# Mutating an antibody Fv against an Mrr restriction endonuclease domain

The most distinctive residue at this site was a helix tyrosine, surrounded in the starting model by aromatic side chains from both antibody chains. It belongs to the target, a type IV restriction endonuclease Mrr domain-containing protein from Eubacteriales.

Target sequence: MYQFIRRLCTLYYLHMTMKRIDKLSGRAFERYLTIQFRHLGYRVKLTSYSHDYGADLVLRKWGKKTVVQAKRYERNVGIAAVQEVVGSIAYYKADNAMVVTNSNFTKSARNLAHRNEVELWGRKEIQKKFHIK

Starting Fv: VH: DVQLQESGPSLVKPSQTLSLTCSVTGDSISNGFWSWIRKFPGNRLEYMGYVSGRGTTYYNPSLKSRISITRDTSKNQYYLDLNSVTTEDTATYYCANERGDYWGQGTLVTVSA VL: DIVLTQSPATLSVTPGNSVSLSCRASQSIRSVLHWYQQKSHESPRLLIKYADTRESGIPSRFRGRGRGTRFRLSINSVETEDFGMYFCQQSRRYPFTFGGGTKLEIK

This is the structural model for those sequences.
């Protein structure tokens, strides 16, 4: 019974429309990403309210650790998000870093991400990766 | 506006413990990472370690068994204890947030008999 | 530990001329390299973060560039207030480390 209800909640999150995702709170967006990355085969740890400059999620797959900054924004994500996730690499001893948003990135954010090998998933990328309608 | 200020003794005898306080105003130390850095004669800077607002710590392995960094969130202060000092620990000691955009004024600590 | 090597150790310049300071890392630090200025009897002042992003209030004559292991700080048209020590610092891996510094002095 409990496990069945949990499975139904997971299916609800996996099938969210982009319109619904755009209305999530920042915390709900982090939970959404947790479910989506788990569906993609990652082990996911939600770091929550770390003022620790950081990462909102820590992903693990194939012995690699990825720190993720999650931004649910109405406007483009600026370089601050990229700086935060890069700054967290040392703390988490991460191999990789990402910023994931329902929105897009400024040119300065994309440039900094390229130089620091930070993977950026904007609106189009999450629609493709998570199969969102 | 965030301000950090070091306080403590300016002279410490060899083998004693060097103890410093960093007082923080304009932000709560309950959030973020709060570091100690020292500058030796000759302009060499050394990162000593941090305490987070949640009380987690990191210590430079070069200091590992001698260093302790603690905090008191009710006083909005964090502390450096460096045990068993020698004259080689003579330096100017700075408190700073880990991002490096706020530094204290620095305090010279001389270790001398 | 990641070693940062700064060169030159001392750089003499006439105000109005431009200079470039070098910082080299012993292993790749991506662009996680920051530049500080320290004048006599002052605390370090953050100038540039993440290799090329100026901190708020820093004049545009300060420019950083680099990635991987090679980094430079350029100062166009040096002003008298710019003389002092310059340090690079990495925060890619603990412990964070600083370069040995470049002293910028009047020629």

All structures here were predicted, and each change in binding reflects a model's assessment of the interface, with nothing measured. H: and L: mark the antibody's heavy and light chains, and residues without a prefix belong to the target. Numbering is sequential along each chain, not a standard antibody scheme.

That tyrosine, Y91, initially lay against H:F33, H:Y50 and L:Y94. The heavy chain also reached the loop from S50 to Y53. The light chain covered helix residues Q83, V86 and I89, and formed salt bridges from L:D52 to R115 and from L:R30 to E117. Each round mutated the incumbent, the best design up to that point, and was compared with it.

## Round 1: L:S91W

L:S91W sent computed binding sharply down. The serine, in CDR-L3, had only grazed A90, and the tryptophan variant yielded no reliable complex. A large indole probably did not fit there, although no trustworthy contacts were available to confirm it. The starting design remained the incumbent.

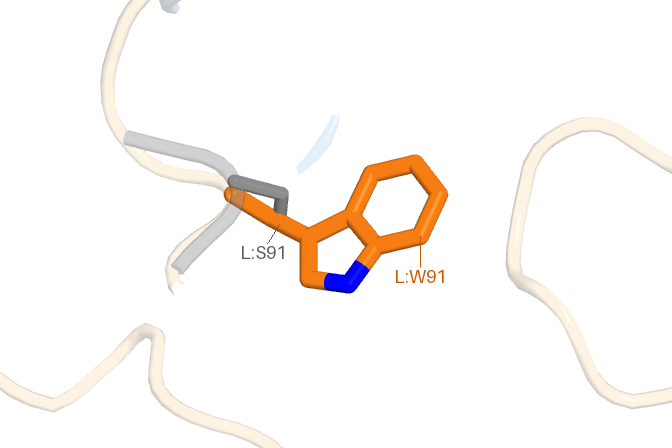
L:S91W laid onto the earlier pose, with the old side chain gray and the new one orange; target residues, blue in these close-ups, are too distant to appear here. Each close-up shows one of several predicted models, with close polar atoms joined by dashes; only those that persist from model to model count as bonds in the text.

## Round 2: L:V32I

With L:V32I, the modelled interaction got stronger. Both valine and isoleucine at this CDR-L1 position rested on V86. Nearby, L:R30 gained packing against I89, and L:Y50 gained a backbone hydrogen bond to R115. Isoleucine keeps valine's branched shape and adds one carbon, which may have seated the light chain more snugly on the nonpolar helix face. This variant became the incumbent.

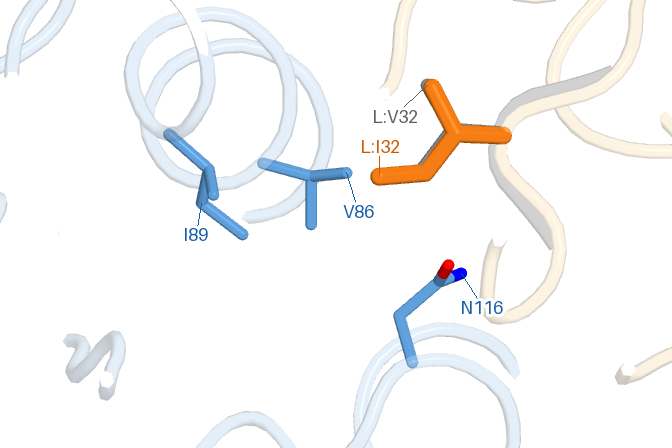
L:V32I with target residues V86, I89 and N116.

## Round 3: H:F33Y + L:S31G

H:F33Y + L:S31G left computed binding essentially unchanged. In CDR-H1, tyrosine lay against Y53 and Y91 just as phenylalanine had. In CDR-L1, glycine gave up the serine's hydrogen bond to R115 but kept the backbone bond to N116. The hydrogen bonds from H:E98 to Y53 and from the L:Y50 backbone to R115 also disappeared.

The serine hydroxyl looked dispensable, though the two mutations could have offset each other. Neither was kept.

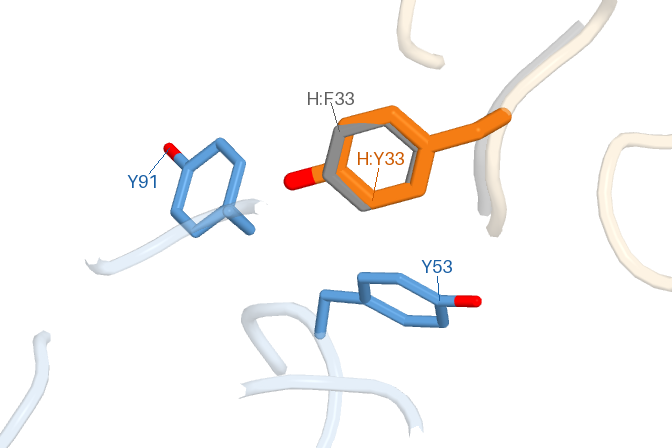
H:F33Y with target residues Y53 and Y91.

## Round 4: L:Y50F

The calculation was indifferent to L:Y50F. This CDR-L2 tyrosine had packed against Q83 and V86 and hydrogen-bonded to the Q83 backbone. Phenylalanine lost that bond while preserving the packing and its own backbone bond to R115. The ring therefore seemed to matter more than the hydroxyl. The incumbent kept its tyrosine.

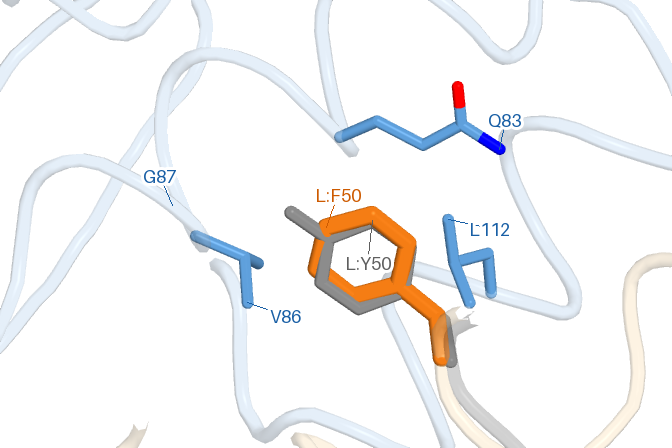
L:Y50F with target residues Q83, V86, G87 and L112.

## Round 5: H:Y50L + H:R54D

The CDR-H2 pair H:Y50L + H:R54D was predicted to destabilize the complex. Leucine made no consistent target contact where tyrosine had met Y91. Aspartate traded the arginine's packing against H51 for a hydrogen bond to Y53. H:T56 settled against Y91 and L:F96 against A90, but H:E98 lost its bond to Y53, and L:R30 lost both its I89 packing and its bond to the N116 backbone.

Removing an aromatic partner of Y91 could have been costly, as could placing a negative charge near the target's D52. The pair was dropped.

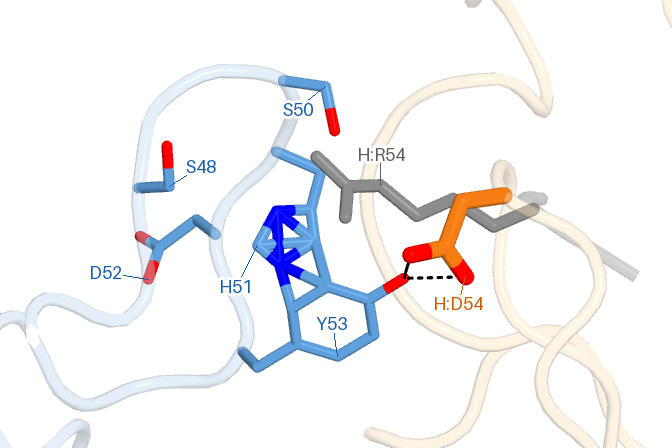
H:R54D with target residues S48, S50, H51, D52 and Y53.

## Round 6: H:S30G + L:Y50H

H:S30G + L:Y50H was strongly disfavored by the calculation. The CDR-H1 serine had no lasting target contact, whereas L:Y50 engaged Q83, V86 and R115. The variant could not be placed with confidence.

Since phenylalanine had been tolerated, histidine's smaller, more polar ring may have suited V86 poorly. Glycine could also have loosened CDR-H1, so the cause stayed open. The incumbent stood.

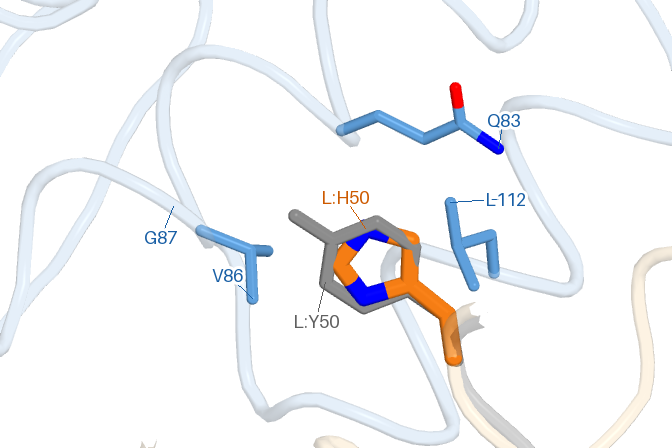
L:Y50H laid onto the earlier pose, with target residues Q83, V86, G87 and L112.

## Round 7: L:S91D + L:R92G

Computed binding fell steeply with L:S91D + L:R92G. In the incumbent, these CDR-L3 residues brushed A90 and packed against I89, respectively, but the variant gave no dependable pose. Aspartate may have put a charge in a nonpolar spot, while glycine removed the side chain covering I89. Either could have done the damage, and both were discarded.

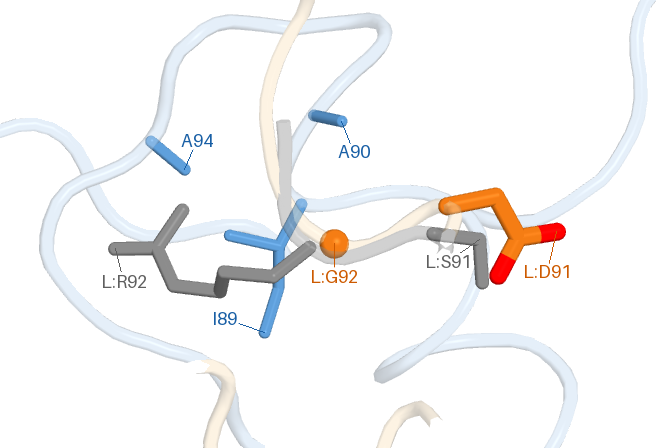
L:S91D + L:R92G with target residues I89, A90 and A94.

## Round 8: H:R54E + L:F96K

H:R54E + L:F96K made the modelled interaction much weaker. The arginine had leaned on H51, and the CDR-L3 phenylalanine had lightly touched A90. No convincing arrangement emerged for the variant.

An acid at H:54 had now appeared in two disfavored pairs, consistent with repulsion from D52, though neither round isolated it. L:F96 also sits where the two antibody domains typically meet, so lysine might have disturbed their pairing. The incumbent was retained.

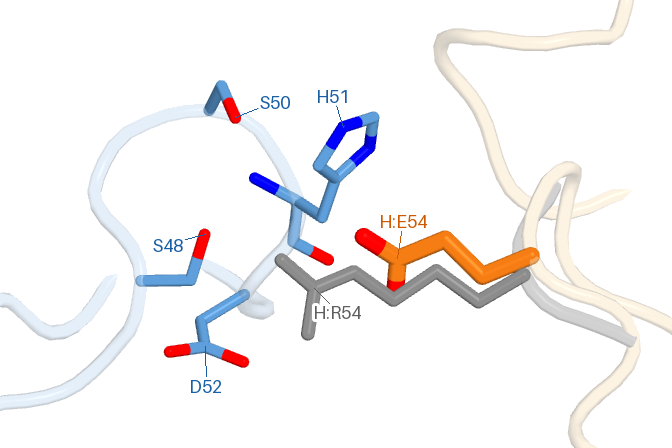
H:R54E laid onto the earlier pose, with target residues S48, S50, H51 and D52.

## Round 9: H:T56S

After H:T56S, computed binding stayed about level. Threonine and serine alike made only glancing contact with Y91 from CDR-H2, suggesting that the methyl group contributed little. The mutation was not carried forward.

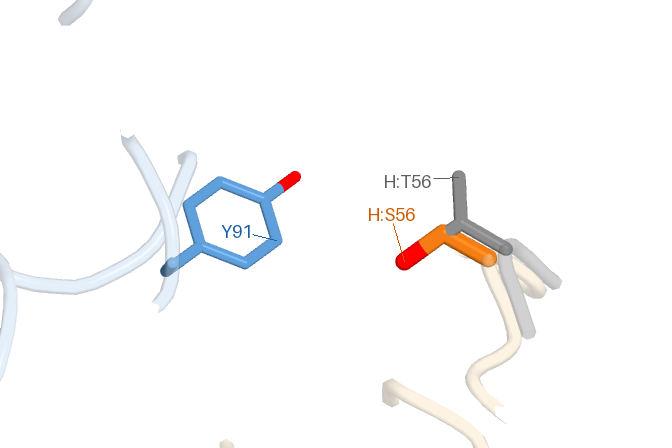
H:T56S with target residue Y91.

## Round 10: L:S31A + L:R92Y

L:S31A + L:R92Y was predicted to stabilize the complex. Alanine replaced the serine's hydrogen bond to R115 with packing against that residue, and the backbone bond to N116 survived. Tyrosine took over the arginine's contact with I89. L:R93 gained a hydrogen bond to the A94 backbone, while H:Y50 lost its packing on Y91 and L:R30 its packing on I89.

An aromatic ring plausibly covers isoleucine better than a flexible, charged chain does, and a methyl group can rest against the aliphatic part of R115. The gain could not be assigned to either mutation alone. Both entered the new incumbent.

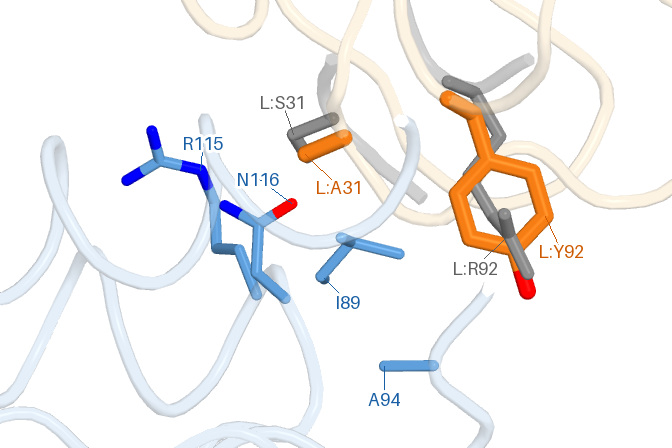
L:S31A + L:R92Y with target residues I89, A94, R115 and N116.

## Round 11: L:T53L

Computed binding went up with L:T53L. The CDR-L2 threonine had only skimmed I79, Q83 and R115, whereas leucine packed against I79 and L112. Its longer, nonpolar side chain apparently reached a hydrophobic patch that threonine had left largely uncovered. This variant took over as the incumbent.

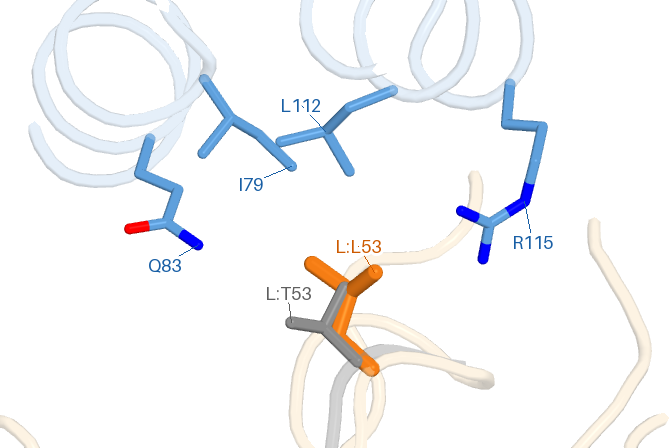
L:T53L with target residues I79, Q83, L112 and R115.

## Round 12: L:A31W + L:L53S

The calculation heavily disfavored L:A31W + L:L53S. Tryptophan left the alanine's R115 contact, spread across V86, I89, N116, E117 and V118, and hydrogen-bonded to N116. Serine lost the leucine's hold on I79 and L112. L:R93 picked up K93 and L:F96 picked up A90, but L:R30 let go of N116 and L:Y50 no longer packed against Q83.

Given round 11, losing the leucine probably hurt, and the indole may also have displaced its neighbors. A broad footprint for one residue did not ensure a better predicted interface. Both mutations were rejected.

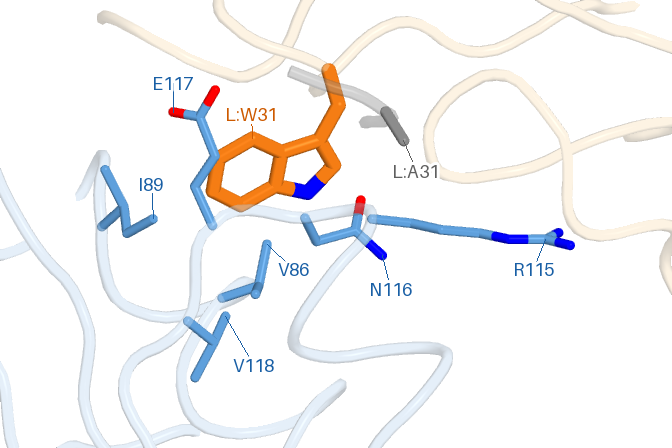
L:A31W with target residues V86, I89, R115, N116, E117 and V118.

## Round 13: H:N31S

H:N31S made no appreciable difference to the modelled interaction. The CDR-H1 asparagine had no persistent contact, and serine only grazed D52, as might be expected at the rim of an interface. The incumbent was unchanged.

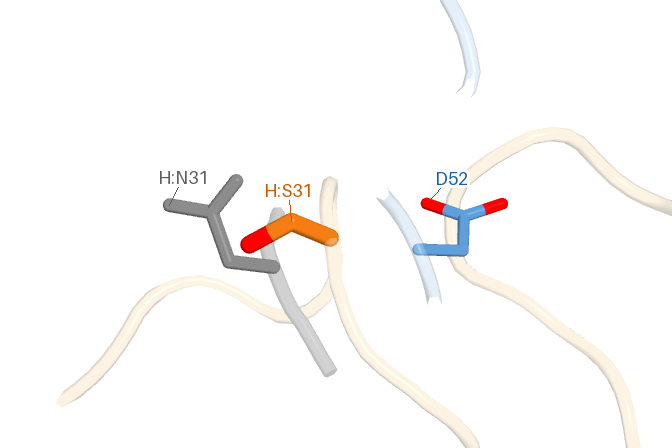
H:N31S with target residue D52.

## Round 14: L:S91P

L:S91P was predicted to be roughly neutral. Proline, like serine, only brushed A90, although L:F96 now packed against that residue. Alongside rounds 1 and 7, this suggested room for a compact, uncharged residue, with no need for a hydroxyl. The serine stayed.

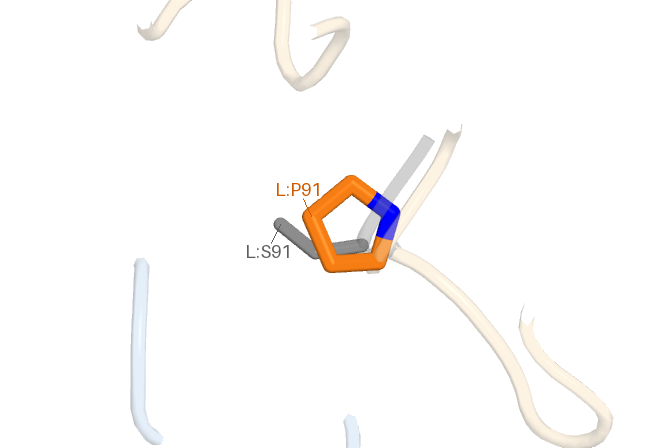
L:S91P, with no target residue close enough to be drawn.

## The final design and what the target wants

The best design came from round 11 and carried L:S31A + L:V32I + L:T53L + L:R92Y. Its computed binding was far above that of the start, and its interface was predicted with confidence.

Final Fv: VH: DVQLQESGPSLVKPSQTLSLTCSVTGDSISNGFWSWIRKFPGNRLEYMGYVSGRGTTYYNPSLKSRISITRDTSKNQYYLDLNSVTTEDTATYYCANERGDYWGQGTLVTVSA VL: DIVLTQSPATLSVTPGNSVSLSCRASQSIRAILHWYQQKSHESPRLLIKYADLRESGIPSRFRGRGRGTRFRLSINSVETEDFGMYFCQQSYRYPFTFGGGTKLEIK

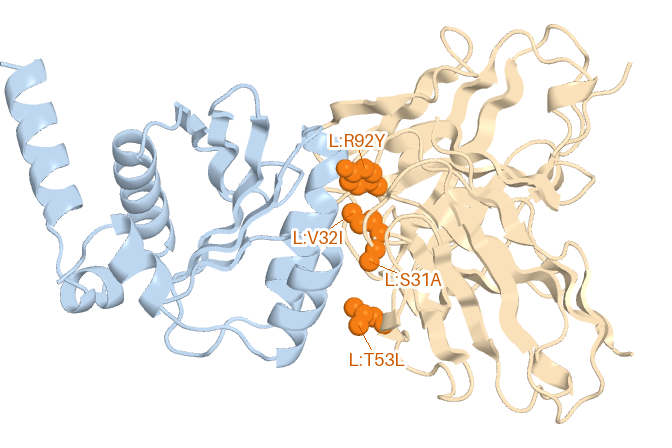
The final complex, with the target pale blue, the binder pale orange and the side chains that differ from the start as orange spheres.

The predictions favored nonpolar coverage of the target's helices by the light chain. The clearest evidence supported isoleucine at L:32 against V86 and leucine at L:53 against I79 and L112. Tyrosine or phenylalanine served at L:50, over Q83 and V86. Alanine at L:31 against R115 and tyrosine at L:92 against I89 were favored as a pair.

Polar contacts bordered this patch in the final model, though none of the following was tested alone. L:D52 formed a salt bridge with R115, L:R30 bonded to the D95 and N116 backbones, L:R93 to the A94 backbone, and framework residue L:R67 to H114. On the heavy side, H:F33 covered D52, Y53 and Y91, and H:E98 bonded to Y53. D52 took a salt bridge from H:R54 and hydrogen bonds from H:S52 and H:T56, which argues for positive or hydrogen-bonding side chains facing it.

The calculation most directly disfavored tryptophan at L:91, where a compact, uncharged residue was preferred. The paired rounds added less certain warnings against acids at H:54 or L:91, lysine at L:96, bulk at L:31, leucine at H:50, and smaller or more polar replacements for the nonpolar contacts at L:50, L:53 and L:92.